Minibinder mutations against single-stranded DNA-binding protein

The starting design is a 78-residue helical minibinder that rests its first and third helices against the strands of its target, single-stranded DNA-binding protein.

Target sequence: MNSVVLIGRLTRDPELRYLPNGGTAVSTFSIAIDKELSREKKQEMESKGQPTADFINIVVWGKQGENCANYLGKGRLVAIQGRIQSRSYDAADGSKRYITEVVADRVQFLDWGDNKSGNTDRSTQSNDFITTDGFHPVDDDDIPF

Starting design: GPPPPAEEAPLSDRQFRAMVREGLELRKTLTKSEAAAELDRLIAEEEARAGGNARLRAQFYRAMRRLAESSDYFRADQ

Backbone model:
């Protein structure tokens, strides 16, 4: 069995590409996932300047990939179910390079795109999932995920 | 080519969305401490079960549990 469920925050905006053959969309991004560390170990690693998160490359194909690029951005919190893929390519120096990534089968938003980057949060009233118009992005009738 | 069919995933699309909706309901209705307690209960319940689906649900609840401990994702205790 090759299946994982991940929760993490995007480290950058999704990069959207279309394949020349058939025009299939593919979006790529990475997510930061906190390591499962004891409080003591986490404090130790932070005191040494060591990272306490794993950074996982995510690949999302097709219409779901287009939707990720349209609706996600840096700092957004997502839940992903997917599979781990290992692939290789030949580098210019003739060496073989290996890339590990998660190919997402399902992506769900866990927040509404908190826009704290570039704004203060002193007056925001939209941190709750309930809005004045009743819209909710995890409802599959209202979003294509 | 296109990604493989979702049937390779242990949780169906409907099961995954229902699990995520449950987690979002905890965020909506519970404070940080209340959510942590409920998530600890859900994790223990799934870990008592056998099978791939229980493992994946436990992974999700553990990730949510970390949000309760290490972020402001859940409403603060007041």
């Amino acid at each position: 069995m090759n299946s994982v469920v991940l929760i993490g925050r995007l480290t950058r905006d999704p990069e959207l590409r279309y394949l020349p053959n058939g025009g299939t969309a593919v979006s790529t991004f990475s997510i930061a996932i906190d390591k499962e560390l004891s409080r003591e170990k986490k404090q130790e690693m932070e005191s040494k300047g060591q990272p306490t998160a794993d950074f996982i490359n995510i690949v999302v194909w097709g219409k779901q990939g287009e939707n990720c690029a349209n609706y996600l951005g840096k700092g957004r919190l997502v839940a992903i179910q997917g599979r781990i893929q290992s692939r290789s390519y030949d580098a210019a120096d003739g060496s073989k390079r290996y890339i590990t990534e998660v190919v997402a089968d399902r992506v769900q938003f866990l927040d509404w795109g908190d826009n704290k980057s570039g704004n203060t949060d002193r007056s925001t009233q939209s941190n709750d999932f309930i809005t004045t118009d009743g819209f909710h992005p995890v409802d599959d009738d209202d979003i294509p995920f | 080519g296109p990604p493989p069919p979702a049937e390779e995933a242990p949780l169906s699309d409907r099961q995954f969305r229902a699990m995520v909706r449950e987690g979002l309901e905890l965020r909506k209705t519970l404070t940080k401490s209340e959510a942590a307690a409920e998530l600890d209960r859900l994790i223990a319940e799934e870990e008592a079960r056998a099978g791939g689906n229980a493992r994946l649900r436990a992974q999700f609840y553990r990730a949510m549990r970390r949000l309760a401990e290490s972020s402001d994702y859940f409403r603060a205790d007041q």

In helix 1, the binder's D13 forms a salt bridge with target R106, while F16, V20 and L24 cover a stretch from target A79 to L110. Helix 3 lines up L56, F60, A63, M64 and L67 along target V5, I7 and L77. From the loops, binder L11 and Y73 add hydrogen bonds. All structures and outcomes here come from computation, not measurement. Each round makes one mutation in the parent sequence, the best design so far, and is compared with it.

What does L24F do in helix 1? It brings a large predicted loss. Binder L24 rests against target L110, but with phenylalanine the complex can no longer be modelled with confidence. A rigid aromatic ring may fit this spot less well than leucine does.

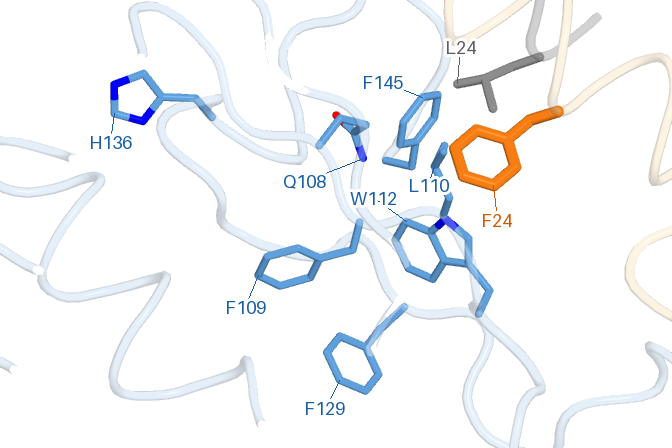
L24F near target Q108, F109, L110 and W112, with the old side chain gray, the new one orange and target residues blue. Here and below, any dashes link polar atoms that lie close in one sampled model; the text goes by what most predictions agree on, which may be fewer bonds.

How does L11I, in the loop before helix 1, compare? It is far inferior by the score. Binder L11 lies against target Q81 and makes backbone hydrogen bonds with Q81 and R106. Isoleucine keeps no lasting contact, and the binder moves. Branching next to the backbone may disturb the loop geometry those bonds need.

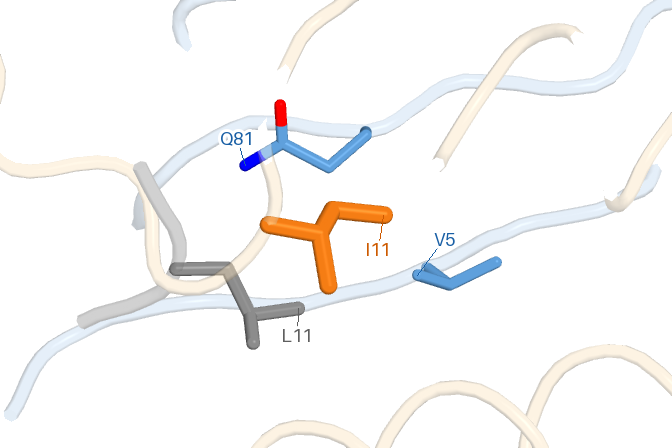
L11I with target V5 and Q81.

What follows from A63I in helix 3? The predicted loss is large. The binder's small alanine sits against target I7, whereas isoleucine leaves the binder without a reliable placement. Although it matches its neighbor's hydrophobic character, its bulk close to the helix backbone may be hard to accommodate.

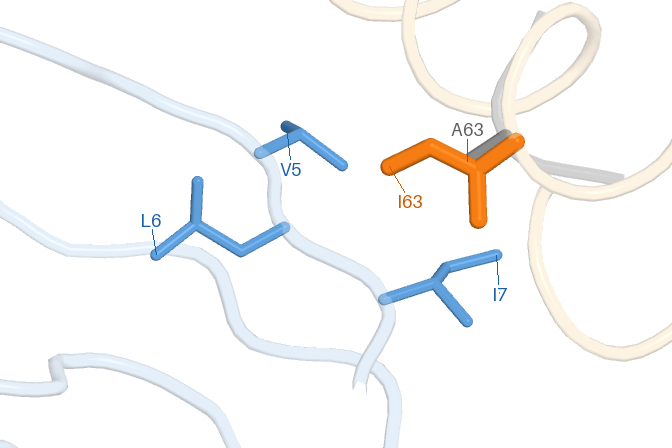
A63I, laid onto the earlier design's pose, with target V5, L6 and I7.

How does G52R, also in helix 3, fare? By the score it is far inferior. Glycine only grazes target M1, while arginine presses against it and the binder settles differently. The long side chain may push the helix out of position, so added contact need not mean a better fit.

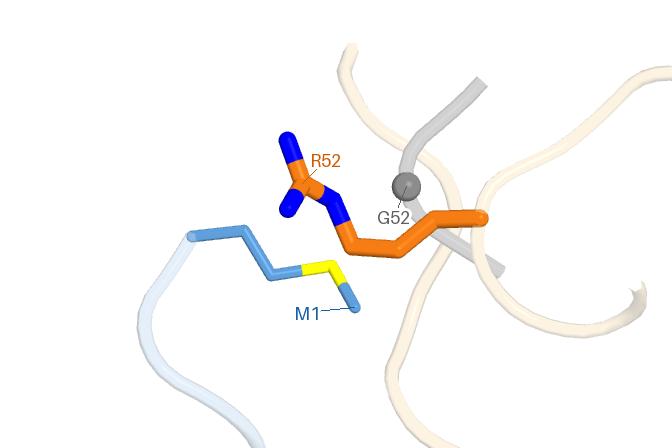
G52R with target M1.

What about L24W? This is a predicted loss. Where leucine nestles against target L110, tryptophan only brushes it. Both aromatics trail leucine, but the larger one costs less, which suggests that shape matters here and size alone is not the explanation.

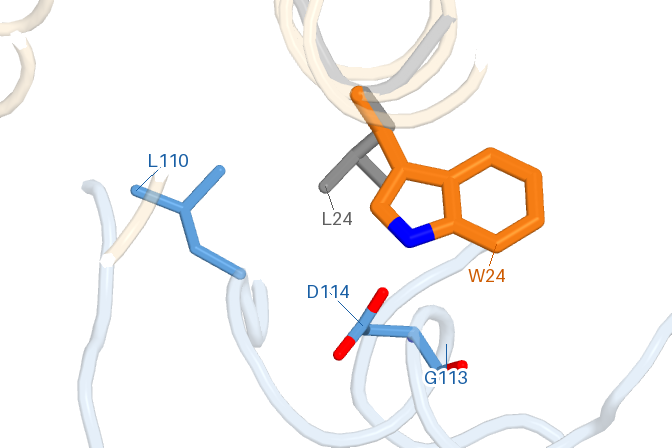
L24W, with the old binder laid onto the new pose, near target L110, G113 and D114.

What is the effect of A9P in the opening loop? The score is essentially unchanged, and the parent stays. Alanine lightly touches target Q81, D105 and R106. Proline has no consistent partner, and binder L11 also loses its packing against Q81. These contacts seem to count for little in this variant.

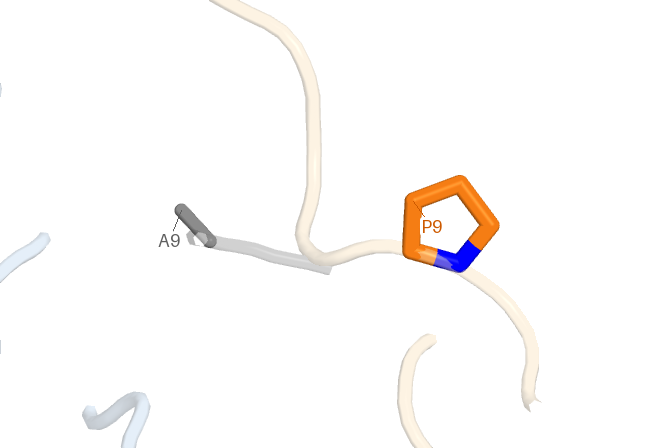
A9P, with the old binder laid onto the new pose and no target residue close enough to draw.

What happens with R27D in helix 1? A large predicted loss results. Binder R27 skims target L110 and D111, and with aspartate no dependable binding arrangement emerges. Reversing the charge beside the acidic D111 plausibly causes repulsion, and aspartate is also a poorer helix former than arginine.

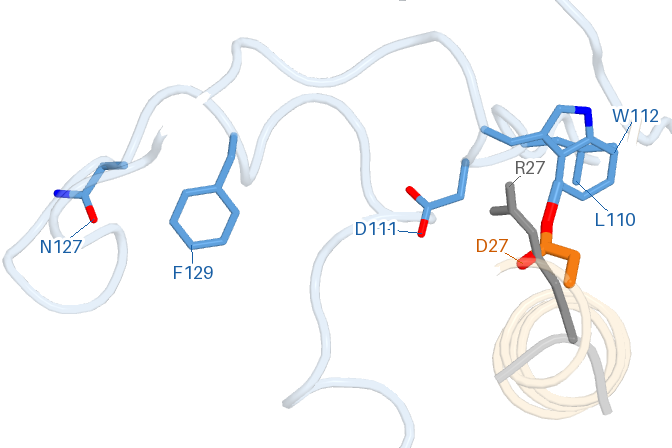
R27D with target L110, D111, W112, N127 and F129.

What does A36S do in helix 2? It is superior by the score and enters the parent sequence. Neither alanine nor serine keeps in contact with the target, although the binder sits differently afterward. The contacts do not explain the gain.

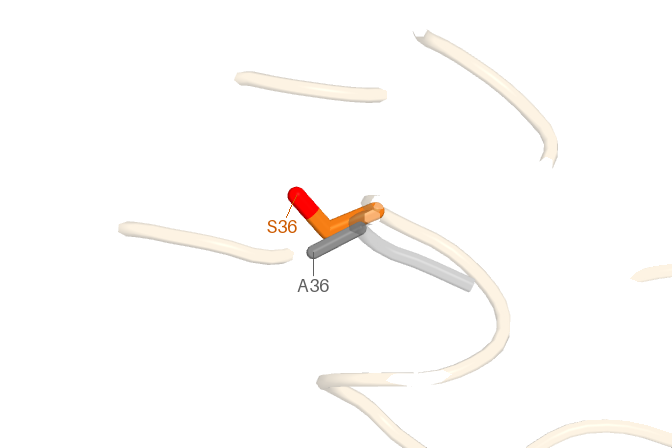
A36S, with no target residue close enough to draw.

How does A9G compare with this new parent? It gives a predicted gain and is carried forward alongside A36S. Binder A9 by now has no regular partner, while glycine just reaches target M1 as the binder repositions. Glycine's flexibility may let the loop settle more comfortably, an option that alanine and proline offer less of.

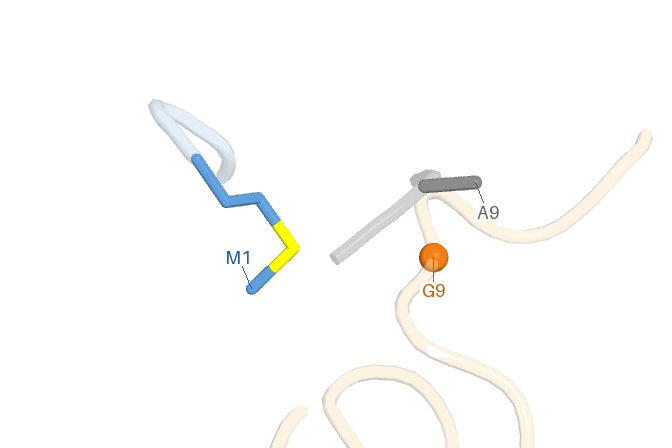
A9G with target M1.

What comes of S70E in helix 3? The mutant is inferior by the score. Serine makes only glancing contact with target D34, and glutamate puts a negative charge close to that aspartate. Repulsion probably outweighs the hydrogen bond that binder R66 gains to the backbone of target K35.

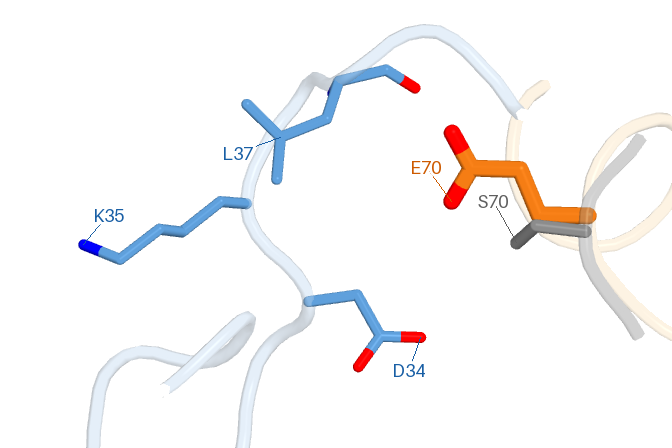
S70E with target D34, K35 and L37.

And L67S, about a turn earlier in that helix? The result is a large predicted loss. Binder L67 leans on target L77, and with serine the binder's position becomes uncertain. A short polar side chain presumably cannot replace this leucine-to-leucine packing, which shields both surfaces from water.

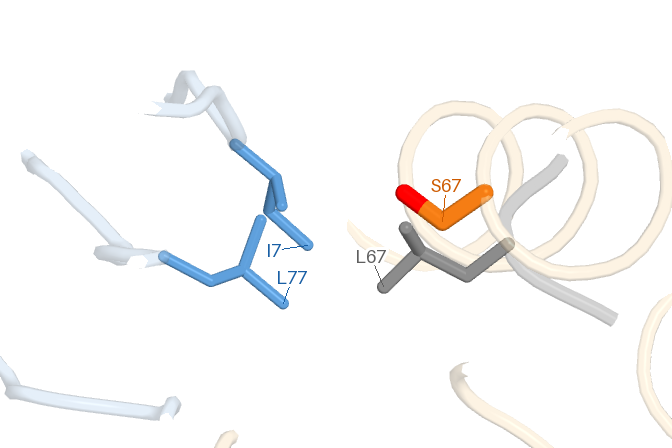
L67S with target I7 and L77.

How does R14W in helix 1 turn out? It is level with the parent by the score and is not kept. Neither arginine nor tryptophan holds on to the target, so even this sharp change in chemistry appears to have little to act on.

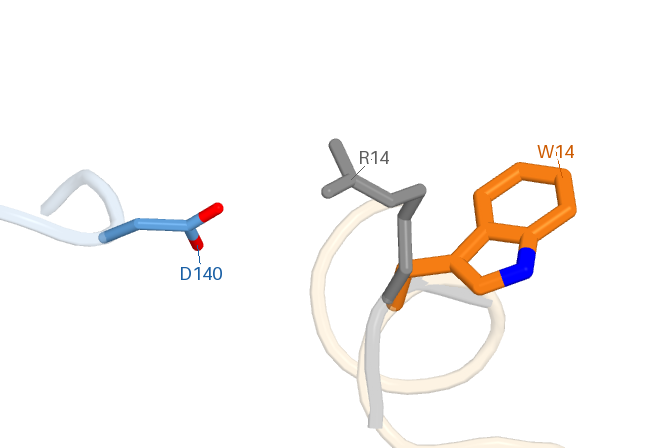
R14W with target D140.

What does A63Q do? It yields a predicted gain and joins the parent sequence. Alanine only lies against target I7. Glutamine contacts both L6 and I7 and hydrogen bonds to the backbone of V5 and I7, while binder F60 gains contact with target L110. Unlike isoleucine, glutamine is unbranched near its base and ends in an amide, which likely lets it reach and pair with the strand's exposed backbone.

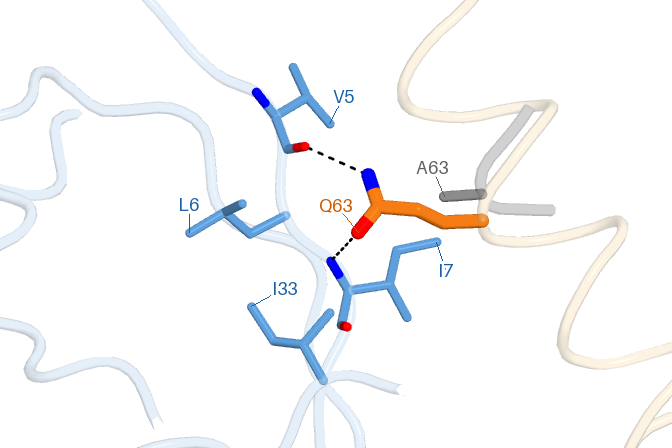
A63Q with target V5, L6, I7 and I33.

What about the neighboring mutation M64L? There is no clear predicted change, so methionine stays. Binder M64 spans target I7 and L110, while leucine meets only I7. Keeping a hydrophobic side chain against I7 seems to be enough.

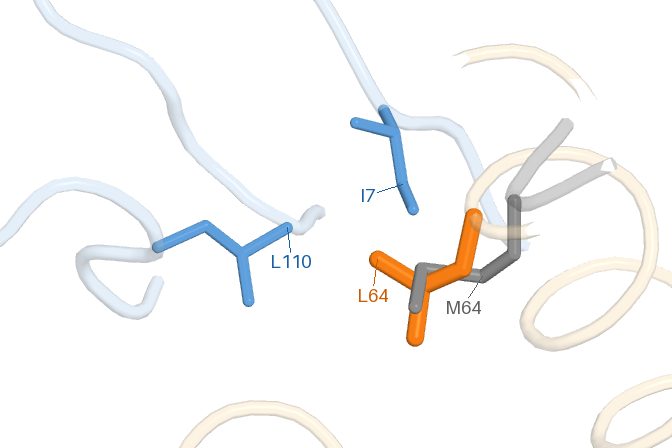
M64L with target I7 and L110.

How does L56V in helix 3 fare? It is far inferior by the score. Binder L56 covers target S3, V4 and V5, but the shorter valine retains only V5. The binder moves, and its F60 loses target A79, although its P10 picks up S3. Leucine's reach probably helps seat the whole helix.

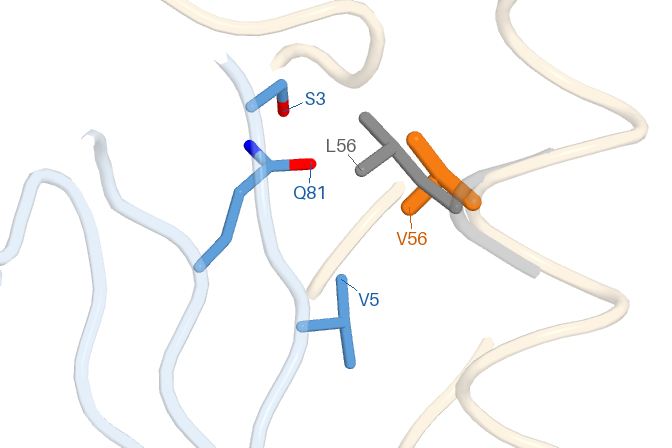
L56V, with the old binder laid onto the new pose, near target S3, V5 and Q81.

What does the charge reversal R66E do in helix 3? The score holds about steady, and the parent keeps arginine. Binder R66 lies along target D34 and E36, hydrogen bonding to the backbone of D34 and forming a salt bridge with E36. Glutamate pairs with target K42 instead. With both charges available nearby, one pairing apparently makes up for the other.

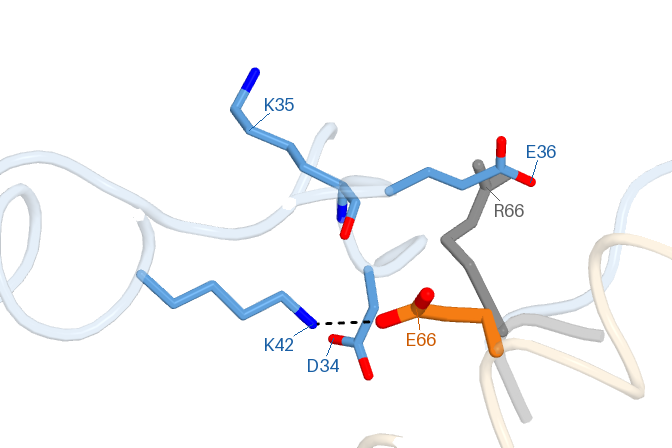
R66E with target D34, K35, E36 and K42.

What is the effect of E8K in the opening loop? It gives neither a predicted gain nor a loss and is not adopted. Glutamate grazes target M1, whereas lysine grazes D105 and R106. Binder P3 comes to rest on target W61, and binder E7 meets R83 in a salt bridge. The loop may simply have several comparable ways to lie.

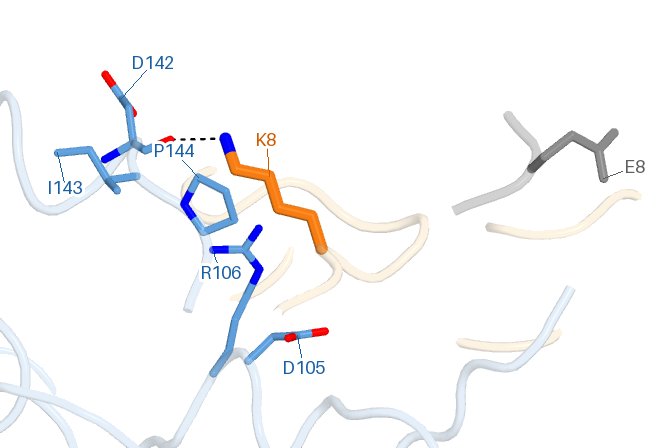
E8K, with the old binder laid onto the new pose, near target D105, R106, D142, I143 and P144.

The best design overall carries A9G, A36S and A63Q. It is far superior to the start by the score, and its interface is predicted with confidence.

Final design: GPPPPAEEGPLSDRQFRAMVREGLELRKTLTKSEASAELDRLIAEEEARAGGNARLRAQFYRQMRRLAESSDYFRADQ

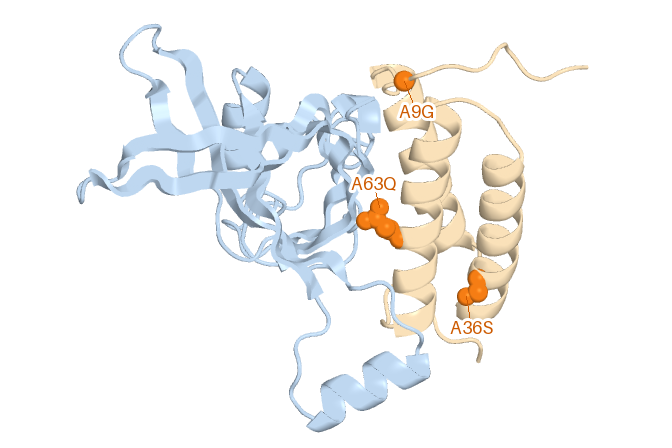
The whole final complex, with the target pale blue, the binder pale orange and the side chains that differ from the start as orange spheres.

For this target, the predictions favor well-fitted hydrophobic side chains bordered by hydrogen bonds to the backbone. Leucine is preferred at binder position 11 by target Q81, at 24 against L110 and W112, at 56 across S3 to V5, and at 67 against L77. Position 64 accepts methionine or leucine against I7. Glutamine suits position 63, where it joins binder Q59 in bonding to the target strand. Binder F16, V20, F60 and Y73 supply further packing and D13 pairs with target R106, though none of these is varied here.

Around the edges, the predictions favor arginine at binder position 27, which pairs with target D114 in the final model, and serine at 70, which hydrogen bonds to D34. Glycine at 9 and serine at 36 help for less certain reasons, while 8, 14 and 66 tolerate the changes tried. The predictions argue against aromatics at 24, isoleucine at 11 or 63, valine at 56, serine at 67, arginine at 52, and negative charge at 27 or 70, where the target is already acidic.